User: What surface does this nanobody cover on its target, a bacterial cysteine-rich CPCC domain-containing protein?

Target: MTLPLRCPCCGYKTLVERAGDEICPVCFWEDDGQDDADADEVWGGPNGNLSLSQARANYRAFGASSERRKPFVRPPIPEELL

Starting nanobody: ELQLVESGGGLVQAGGSLTVSCAASGRPISNFASGWSRQAPGKERELVAGITRSGFTFYADSVKGRFTISRDNAKNTLYLQMNSLKPEDTAMYYCAARRRFPLSRHRSGVELYWGQGTQVTVSG

This is the structural model for those sequences.
Amino acid sequence: MTLPLRCPCCGYKTLVERAGDEICPVCFWEDDGQDDADADEVWGGPNGNLSLSQARANYRAFGASSERRKPFVRPPIPEELL
Amino acid sequence: ELQLVESGGGLVQAGGSLTVSCAASGRPISNFASGWSRQAPGKERELVAGITRSGFTFYADSVKGRFTISRDNAKNTLYLQMNSLKPEDTAMYYCAARRRFPLSRHRSGVELYWGQGTQVTVSG
């Protein structure tokens, strides 16, 4: 498995580790280690009441994991697409 | 455990520049996502700039291109360089650092530390 790792919310290669509290620069998901198996759960912590499933839907709808996070995101760069 | 002390605030003319600093002690600032928020009188505190543990920086739209956040891990210090200052940048500037911790298998908490703030006043 090669770095960077894919963000579970937006799918771009932005994370230096999973579950390391990294903030994805593309969608602003704060990675708590959730993935497909527990995506519907709300774990609290830095994402508050946001589940990964809702974050994914938000990203598809308006380009960030939540409305409040929209101002802080940027588009993916070419290295992150692969 | 983590202590944060801001400094460098003051009075500056519109169009001017100012650097504010946040000295961390007790723990390495690099173990946290960290950043600057500001609060003007009568307004809510707003996130201005941040830097992730891995070093990605991000900014509120209102300061992009004018403000630069940086972190010096050897000095355990976070900086905000503010250029092209406007009267609307007048606020108390707070340093913050945070990280997640597991509470249980499927629950997390947040460690969050704030400084006491440093006043920046921009006169026009």
């Amino acid at each position: 498995m090669t770095l960077p790792l894919r963000c579970p919310c937006c799918g771009y290669k932005t994370l230096v580790e999973r579950a390391g509290d990294e903030i994805c620069p593309v969608c602003f998901w704060e990675d708590d280690g959730q993935d497909d198996a527990d995506a519907d759960e709300v774990w609290g912590g830095p994402n508050g009441n946001l589940s990964l499933s809702q974050a994914r839907a938000n990203y598809r709808a308006f380009g960030a994991s939540s409305e409040r996070r929209k101002p802080f995101v940027r588009p993916p760069i070419p290295e992150e697409l692969l | 455990e983590l202590q944060l002390v801001e400094s460098g605030g003051g009075l500056v003319q519109a169009g001017g520049s100012l650097t504010v600093s946040c000295a961390a002690s007790g723990r390495p600032i690099s173990n946290f996502a960290s950043g600057w928020s500001r609060q003007a009188p009568g307004k809510e505190r707003e996130l201005v700039a941040g830097i992730t543990r891995s070093g990605f920086t991000f900014y509120a739209d209102s300061v992009k291109g004018r403000f630069t956040i940086s972190r010096d891990n050897a000095k355990n210090t976070l900086y905000l360089q503010m250029n092209s200052l406007k009267p609307e940048d007048t606020a108390m500037y707070y340093c913050a650092a945070r990280r997640r911790f597991p509470l249980s298998r499927h629950r997390s908490g947040v460690e969050l530390y704030w400084g006491q703030g440093t006043q920046v006043t921009v006169s026009g």

Reply: It covers acidic residues, including the target's Asp21, Glu22, Glu30 and Glu41, a nonpolar patch of Ile23, Pro25, Phe28 and Phe72, and a loop stretch from Trp43 to Pro46. The binder's CDR2 and CDR3 loops make most contacts. Numbering is sequential along each chain, without an antibody scheme. All structures and binding effects here come from a prediction model, not from laboratory tests.

User: The start is the parent sequence until a better design replaces it. What do the binder edits Phe56Asp and Tyr59Met do?

Reply: They are computed to be strongly unfavorable, with no reliable binding pose. In the parent sequence, Phe56 rests on target Pro25, while Tyr59 grazes target Pro71 and Phe72. A charge may suit this nonpolar patch poorly.

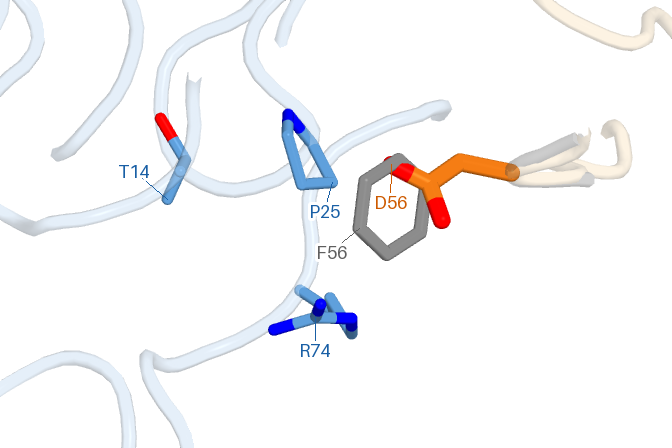
Phe56Asp is overlaid on the parent pose near target Pro25 and Arg74, with the old side chain gray, the new orange and target residues blue. Here and below, any dashes link polar atoms that lie close in one sampled model; the text follows the consensus of the predictions, so the two can differ.

User: What about Arg98Tyr with Arg99Lys in CDR3?

Reply: This design comes out far behind in the prediction and cannot be placed confidently. Arg99 only brushes target Asp21, but Arg98 forms a salt bridge with target Glu30, which neutral tyrosine cannot reproduce.

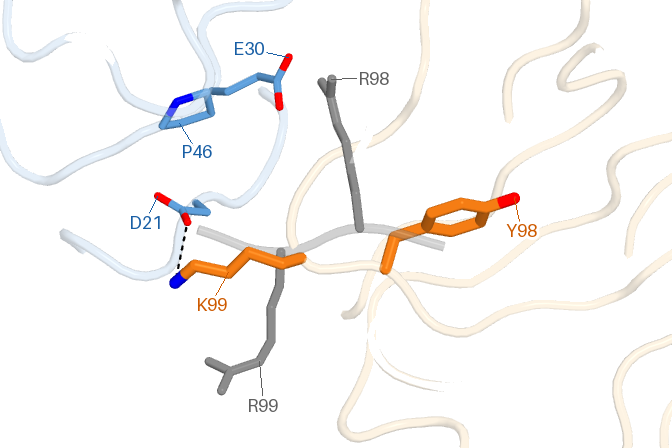
Arg98Tyr and Arg99Lys appear with target Asp21, Glu30 and Pro46.

User: And Arg53His with Arg100Gln?

Reply: The pair is computed to be unfavorable. His53 loses arginine's salt bridge to target Glu17 and its hydrogen bond to the target's Gly20 backbone. Gln100 keeps the old packing but trades a bond to target Ala19 for one to Asp31. Removing positive charge beside an acidic surface probably costs something.

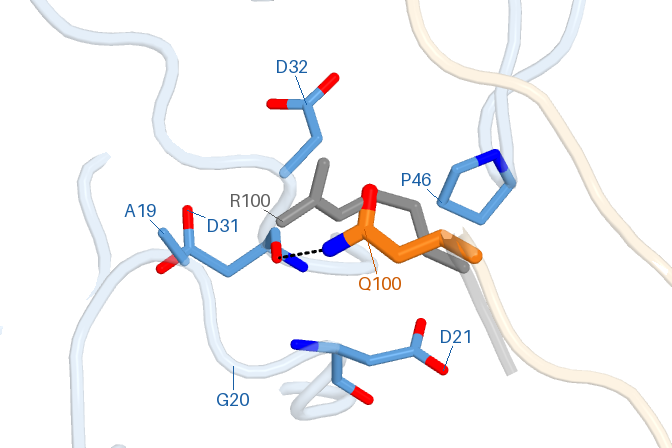
Arg100Gln is shown among target Ala19, Asp21, Asp31, Asp32 and Pro46.

User: How do Thr52Asn and Phe56Tyr fare in CDR2?

Reply: They come out far behind in the prediction, leaving the pose uncertain. Thr52 and Phe56 lie against target Ile23 and Pro25, respectively, and more polar replacements may fit those nonpolar partners less well.

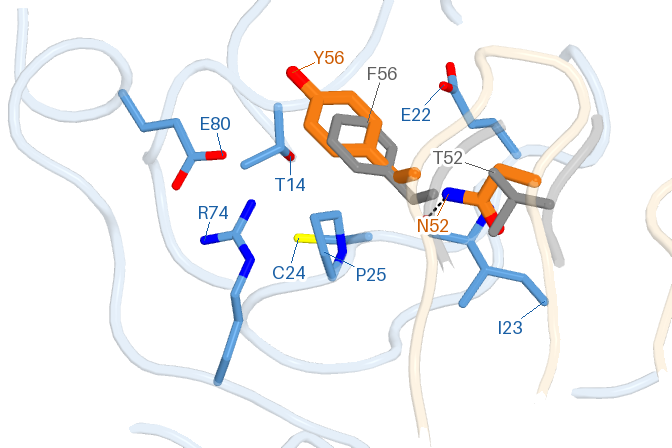
Thr52Asn and Phe56Tyr are drawn with target Glu22, Ile23 and Pro25.

User: What happens with Ala33Arg and His106Arg?

Reply: The computed effect is strongly unfavorable. In CDR1, Arg33 turns a glancing contact with target Ile23 into packing and pairs with target Glu30. Arg106 replaces a hydrogen bond to target Glu41 with a salt bridge. However, binder Phe58 leaves target Phe72, and binder Arg100 and Ser108 lose bonds to the target's backbone. Those losses may outweigh the new charge pairs.

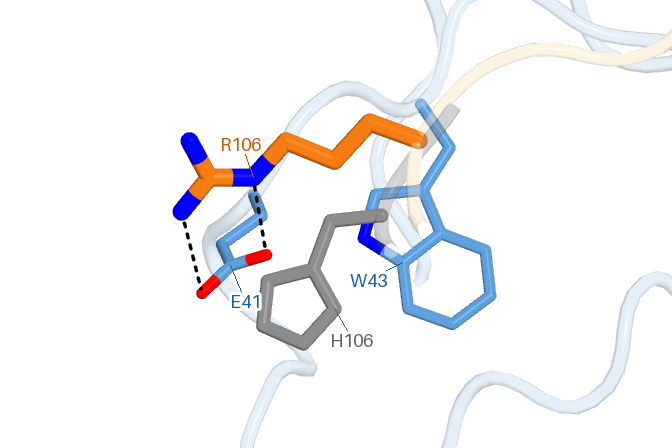
His106Arg appears beside target Glu41 and Trp43.

User: And Ser54Asp with Arg105His?

Reply: In the prediction this comes out far behind, without a dependable pose. Ser54 hydrogen-bonds to target Glu22, so aspartate there could be repelled. Arg105 only skims target Trp43, though its edit may also contribute.

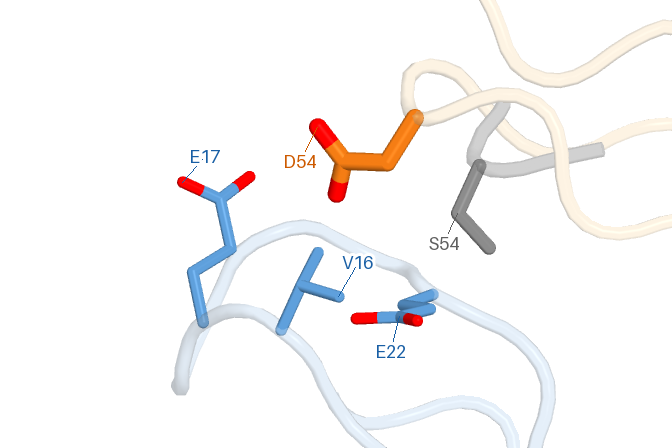
Ser54Asp is shown with target Val16, Glu17 and Glu22.

User: What does His106Arg do alongside Ser108Arg?

Reply: Together they are computed to be unfavorable. Arg106 again pairs with target Glu41. Arg108 reaches target Asp21 and Asp32 but gives up serine's backbone bonds to target Trp43 and Gly45. Binder Arg100 loses several contacts and pairs with target Glu30, suggesting that the arginines at 100 and 108 compete for space.

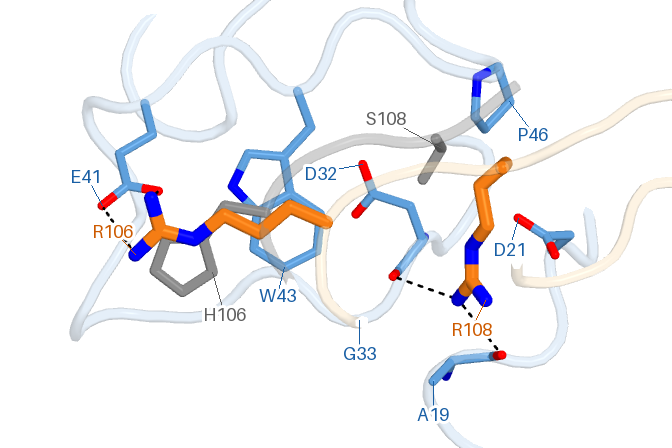
Ser108Arg and His106Arg appear with target Asp21, Asp32, Glu41 and Trp43.

User: And His106Arg with Phe58Leu?

Reply: That design comes out far behind in the prediction, with no trustworthy placement. Phe58 spans target Ile23, Phe28 and Phe72, a patch that the smaller leucine may cover less fully.

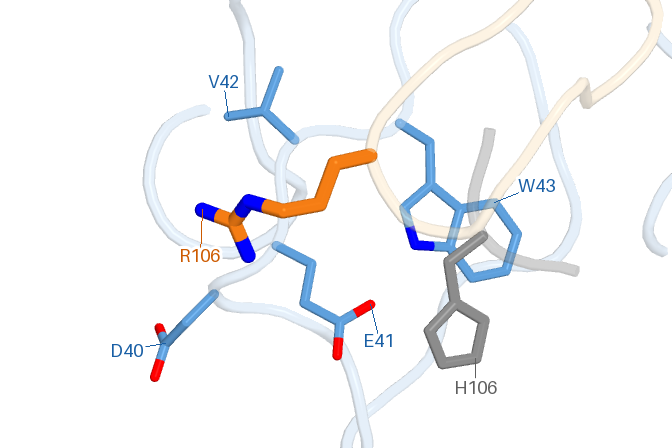
His106Arg is overlaid on the parent pose near target Glu41 and Trp43.

User: How about Phe56Val and Arg100Lys?

Reply: They are computed to be strongly unfavorable, and no clear pose emerges. Valine may fall short of target Pro25. Lysine keeps the charge but lacks the flat, branched tip of Arg100, a residue nestled among target Asp21, Asp32 and Pro46.

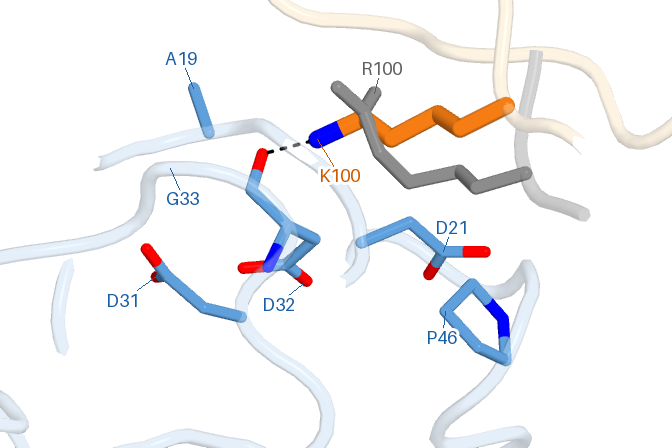
Arg100Lys is drawn with target Ala19, Asp21, Asp32 and Pro46.

User: What of Phe56Leu with Arg98Asp?

Reply: It comes out far behind in the prediction, its binding geometry unresolved. The ring on target Pro25 is gone, and an acid replaces the salt-bridge partner of target Glu30, plausibly turning attraction into repulsion.

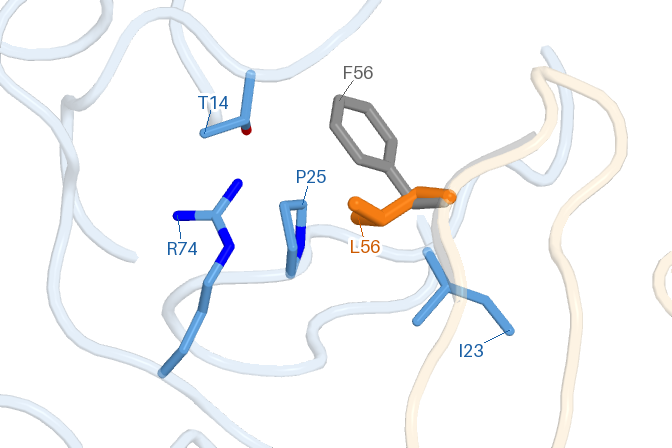
Phe56Leu is overlaid on the parent pose near target Ile23 and Pro25.

User: What do Phe101Ile and Val110Tyr give?

Reply: The pair is computed to be favorable, and this design becomes the parent sequence. Neither residue at 101 touches the target consistently, and Tyr110 lies on target Gly45 and Pro46 as valine does. Binder Asp61 loses contact with target Pro71, and binder Arg100 loses hydrogen bonds to target Ala19 and Asp21. The contacts do not explain the gain.

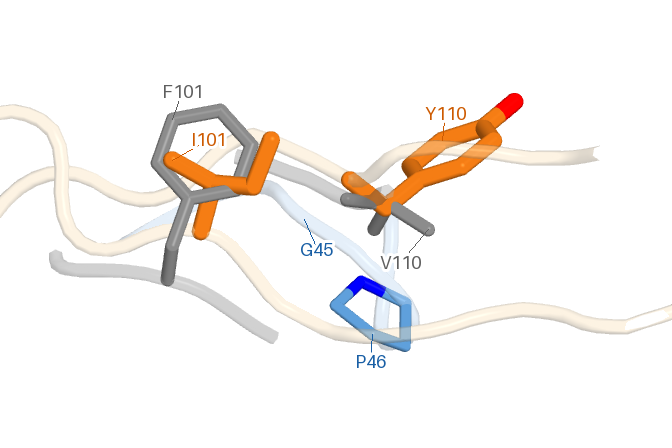
Val110Tyr and Phe101Ile appear with target Gly45 and Pro46.

User: And Phe58Leu with Arg100Thr?

Reply: This comes out far behind the new parent sequence in the prediction. Leu58 picks up target Ile23 and Pro25 but leaves Phe72, while binder Phe56 loses target Pro25. Thr100 hydrogen-bonds to target Asp21 in place of a salt bridge and misses target Asp32. Both replacements may be too short.

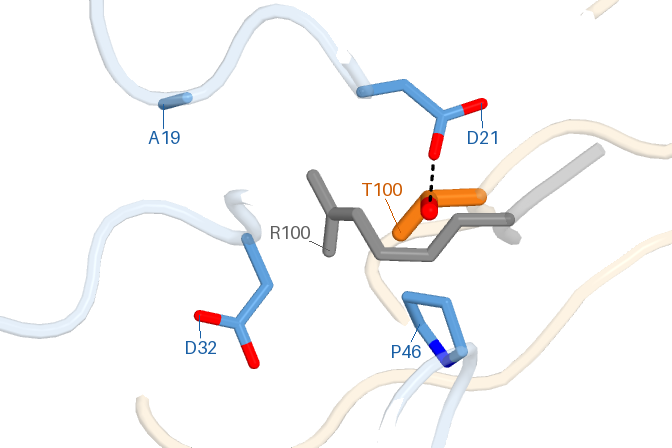
Arg100Thr is shown with target Asp21, Asp32 and Pro46.

User: What about His106Arg with Tyr110Val?

Reply: It comes out ahead in the prediction and becomes the parent sequence. Arg106 makes a salt bridge with target Glu41, where histidine offers a hydrogen bond, and stays against target Trp43. The restored Val110 still covers target Gly45 and Pro46. The charge pair may help, with partner edits perhaps masking it in earlier designs, but its effect is never isolated.

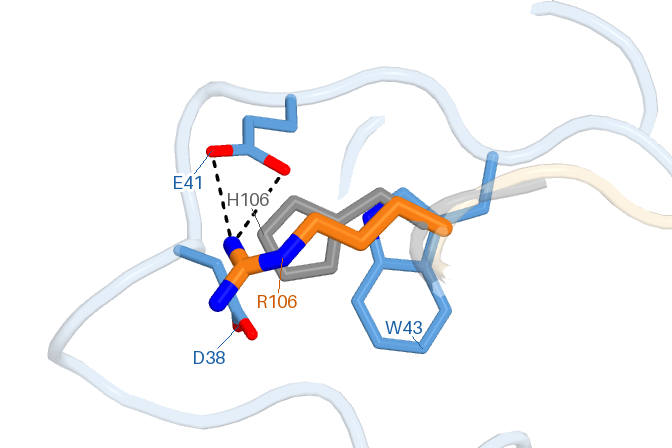
His106Arg is drawn with target Asp38, Glu41 and Trp43.

User: How do Arg53Phe and Val110Thr fare?

Reply: Their computed effect is strongly unfavorable. Phe53 leans on target Asp21 and forfeits the bond to target Gly20, while the more polar Thr110 hardly reaches target Gly45 and Pro46. Added packing elsewhere, including binder Phe58 on target Ile23, apparently fails to compensate.

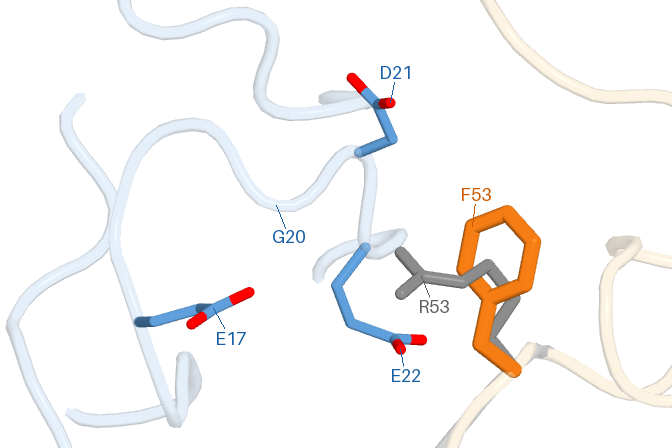
Arg53Phe appears with target Glu17, Gly20, Asp21 and Glu22.

User: And Ser54Gly with Ser108Ile?

Reply: The design comes out far behind in the prediction and lacks a credible pose. Glycine removes the hydroxyl that bonds to target Glu22, and branched isoleucine may hinder backbone pairing with target Trp43 and Gly45.

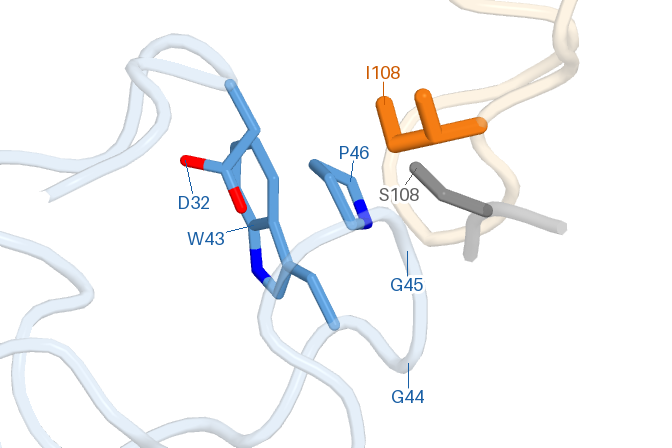
Ser108Ile is shown with target Asp32, Trp43, Gly45 and Pro46.

User: What happens with Ser108Arg and Leu112Glu?

Reply: These edits are computed to be strongly unfavorable. Arg108 keeps the backbone bonds this time and adds contacts with target Asp32 and Trp43. Position 112 has no lasting target contact either way. Binder Phe56 loses a contact with target Arg74 and binder Ala60 gains target Phe72, but these shifts do not explain so large a drop.

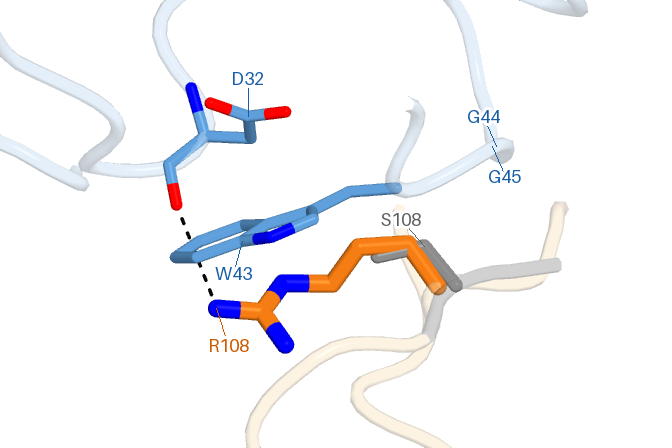
Ser108Arg is drawn with target Asp32, Trp43 and Gly45.

User: What about Arg106Glu and Val110Gln?

Reply: In the prediction they come out far behind. Glu106 stays on target Trp43 but puts a negative charge beside target Glu41, and Gln110 largely loses target Gly45 and Pro46. Repulsion and lost packing probably outweigh the regained salt bridge from binder Arg53 to target Glu17.

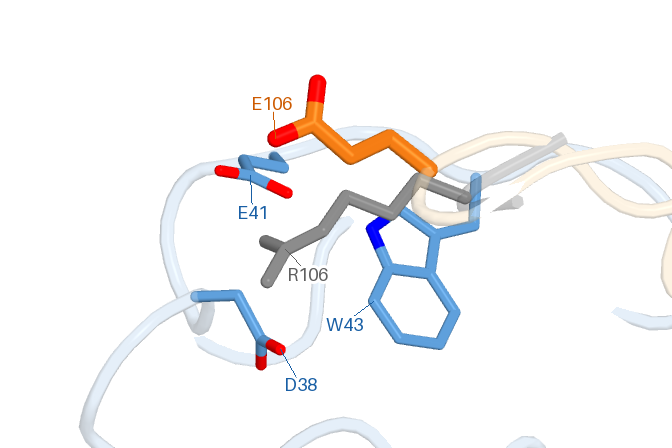
Arg106Glu appears with target Asp38, Glu41 and Trp43.

User: And Ala33Val with Thr52Ser?

Reply: This design is computed to be favorable and becomes the parent sequence. Val33 presses against target Ile23, which alanine only grazes, and Ser52 retains threonine's contacts with target Glu22 and Ile23. Binder Phe56 leaves target Arg74 and gains Ile23 and Phe28, while binder Phe58 also reaches Ile23. Redistributing bulk may let the nonpolar cluster close more snugly.

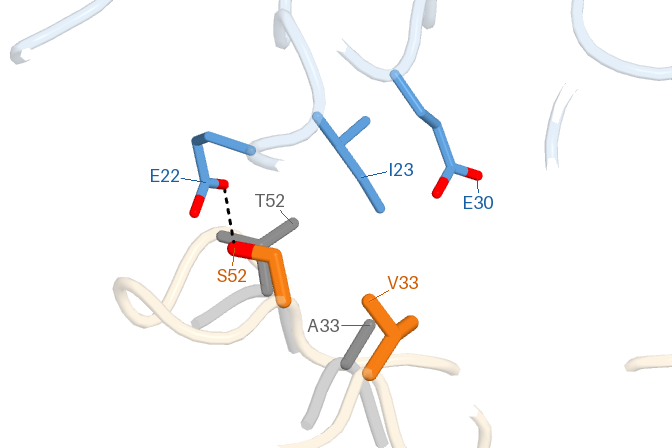
Thr52Ser and Ala33Val are shown with target Glu22, Ile23 and Glu30.

User: Which design is best overall?

Reply: That last one, which comes out far ahead of the start in the prediction and has a confidently modelled interface. It carries Ala33Val, Thr52Ser, Phe101Ile and His106Arg.

Its sequence: ELQLVESGGGLVQAGGSLTVSCAASGRPISNFVSGWSRQAPGKERELVAGISRSGFTFYADSVKGRFTISRDNAKNTLYLQMNSLKPEDTAMYYCAARRRIPLSRRRSGVELYWGQGTQVTVSG

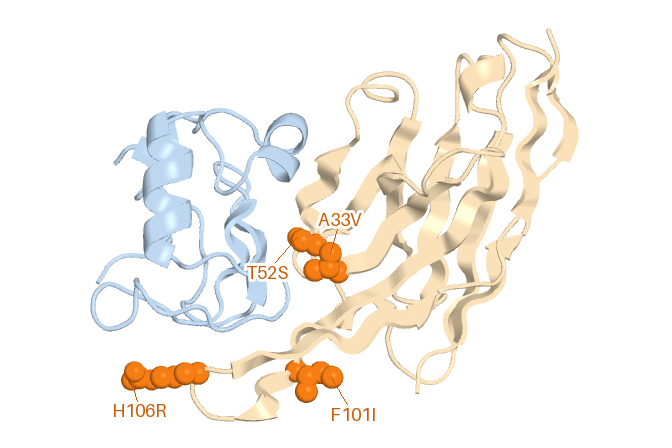
The whole complex shows the target in pale blue and the binder in pale orange, with side chains that differ from the start as orange spheres.

User: What does this target want from a binder?

Reply: Since the edits come in pairs, preferences at single positions are inferences. The predictions favor a nonpolar core, with binder Val33, Phe56 and Phe58 covering target Ile23, Pro25, Phe28 and Phe72, beside small hydroxyl side chains at 52 and 54 for target Glu22. They favor binder arginines at 98, 100 and 106 for target Glu30, Asp21 and Glu41, and another at 53 for the target's Gly20 backbone. Along the target's Trp43 to Pro46 loop, they prefer serine at 108 for backbone pairing and a side chain that packs at 110, such as valine.

The predictions disfavor designs that put acids opposite the target's acids, shrink either core phenylalanine or make it more polar, or place threonine or glutamine at 110. Positive charge also seems to need room, since designs adding arginine at 33 or 108 come out behind despite their new contacts.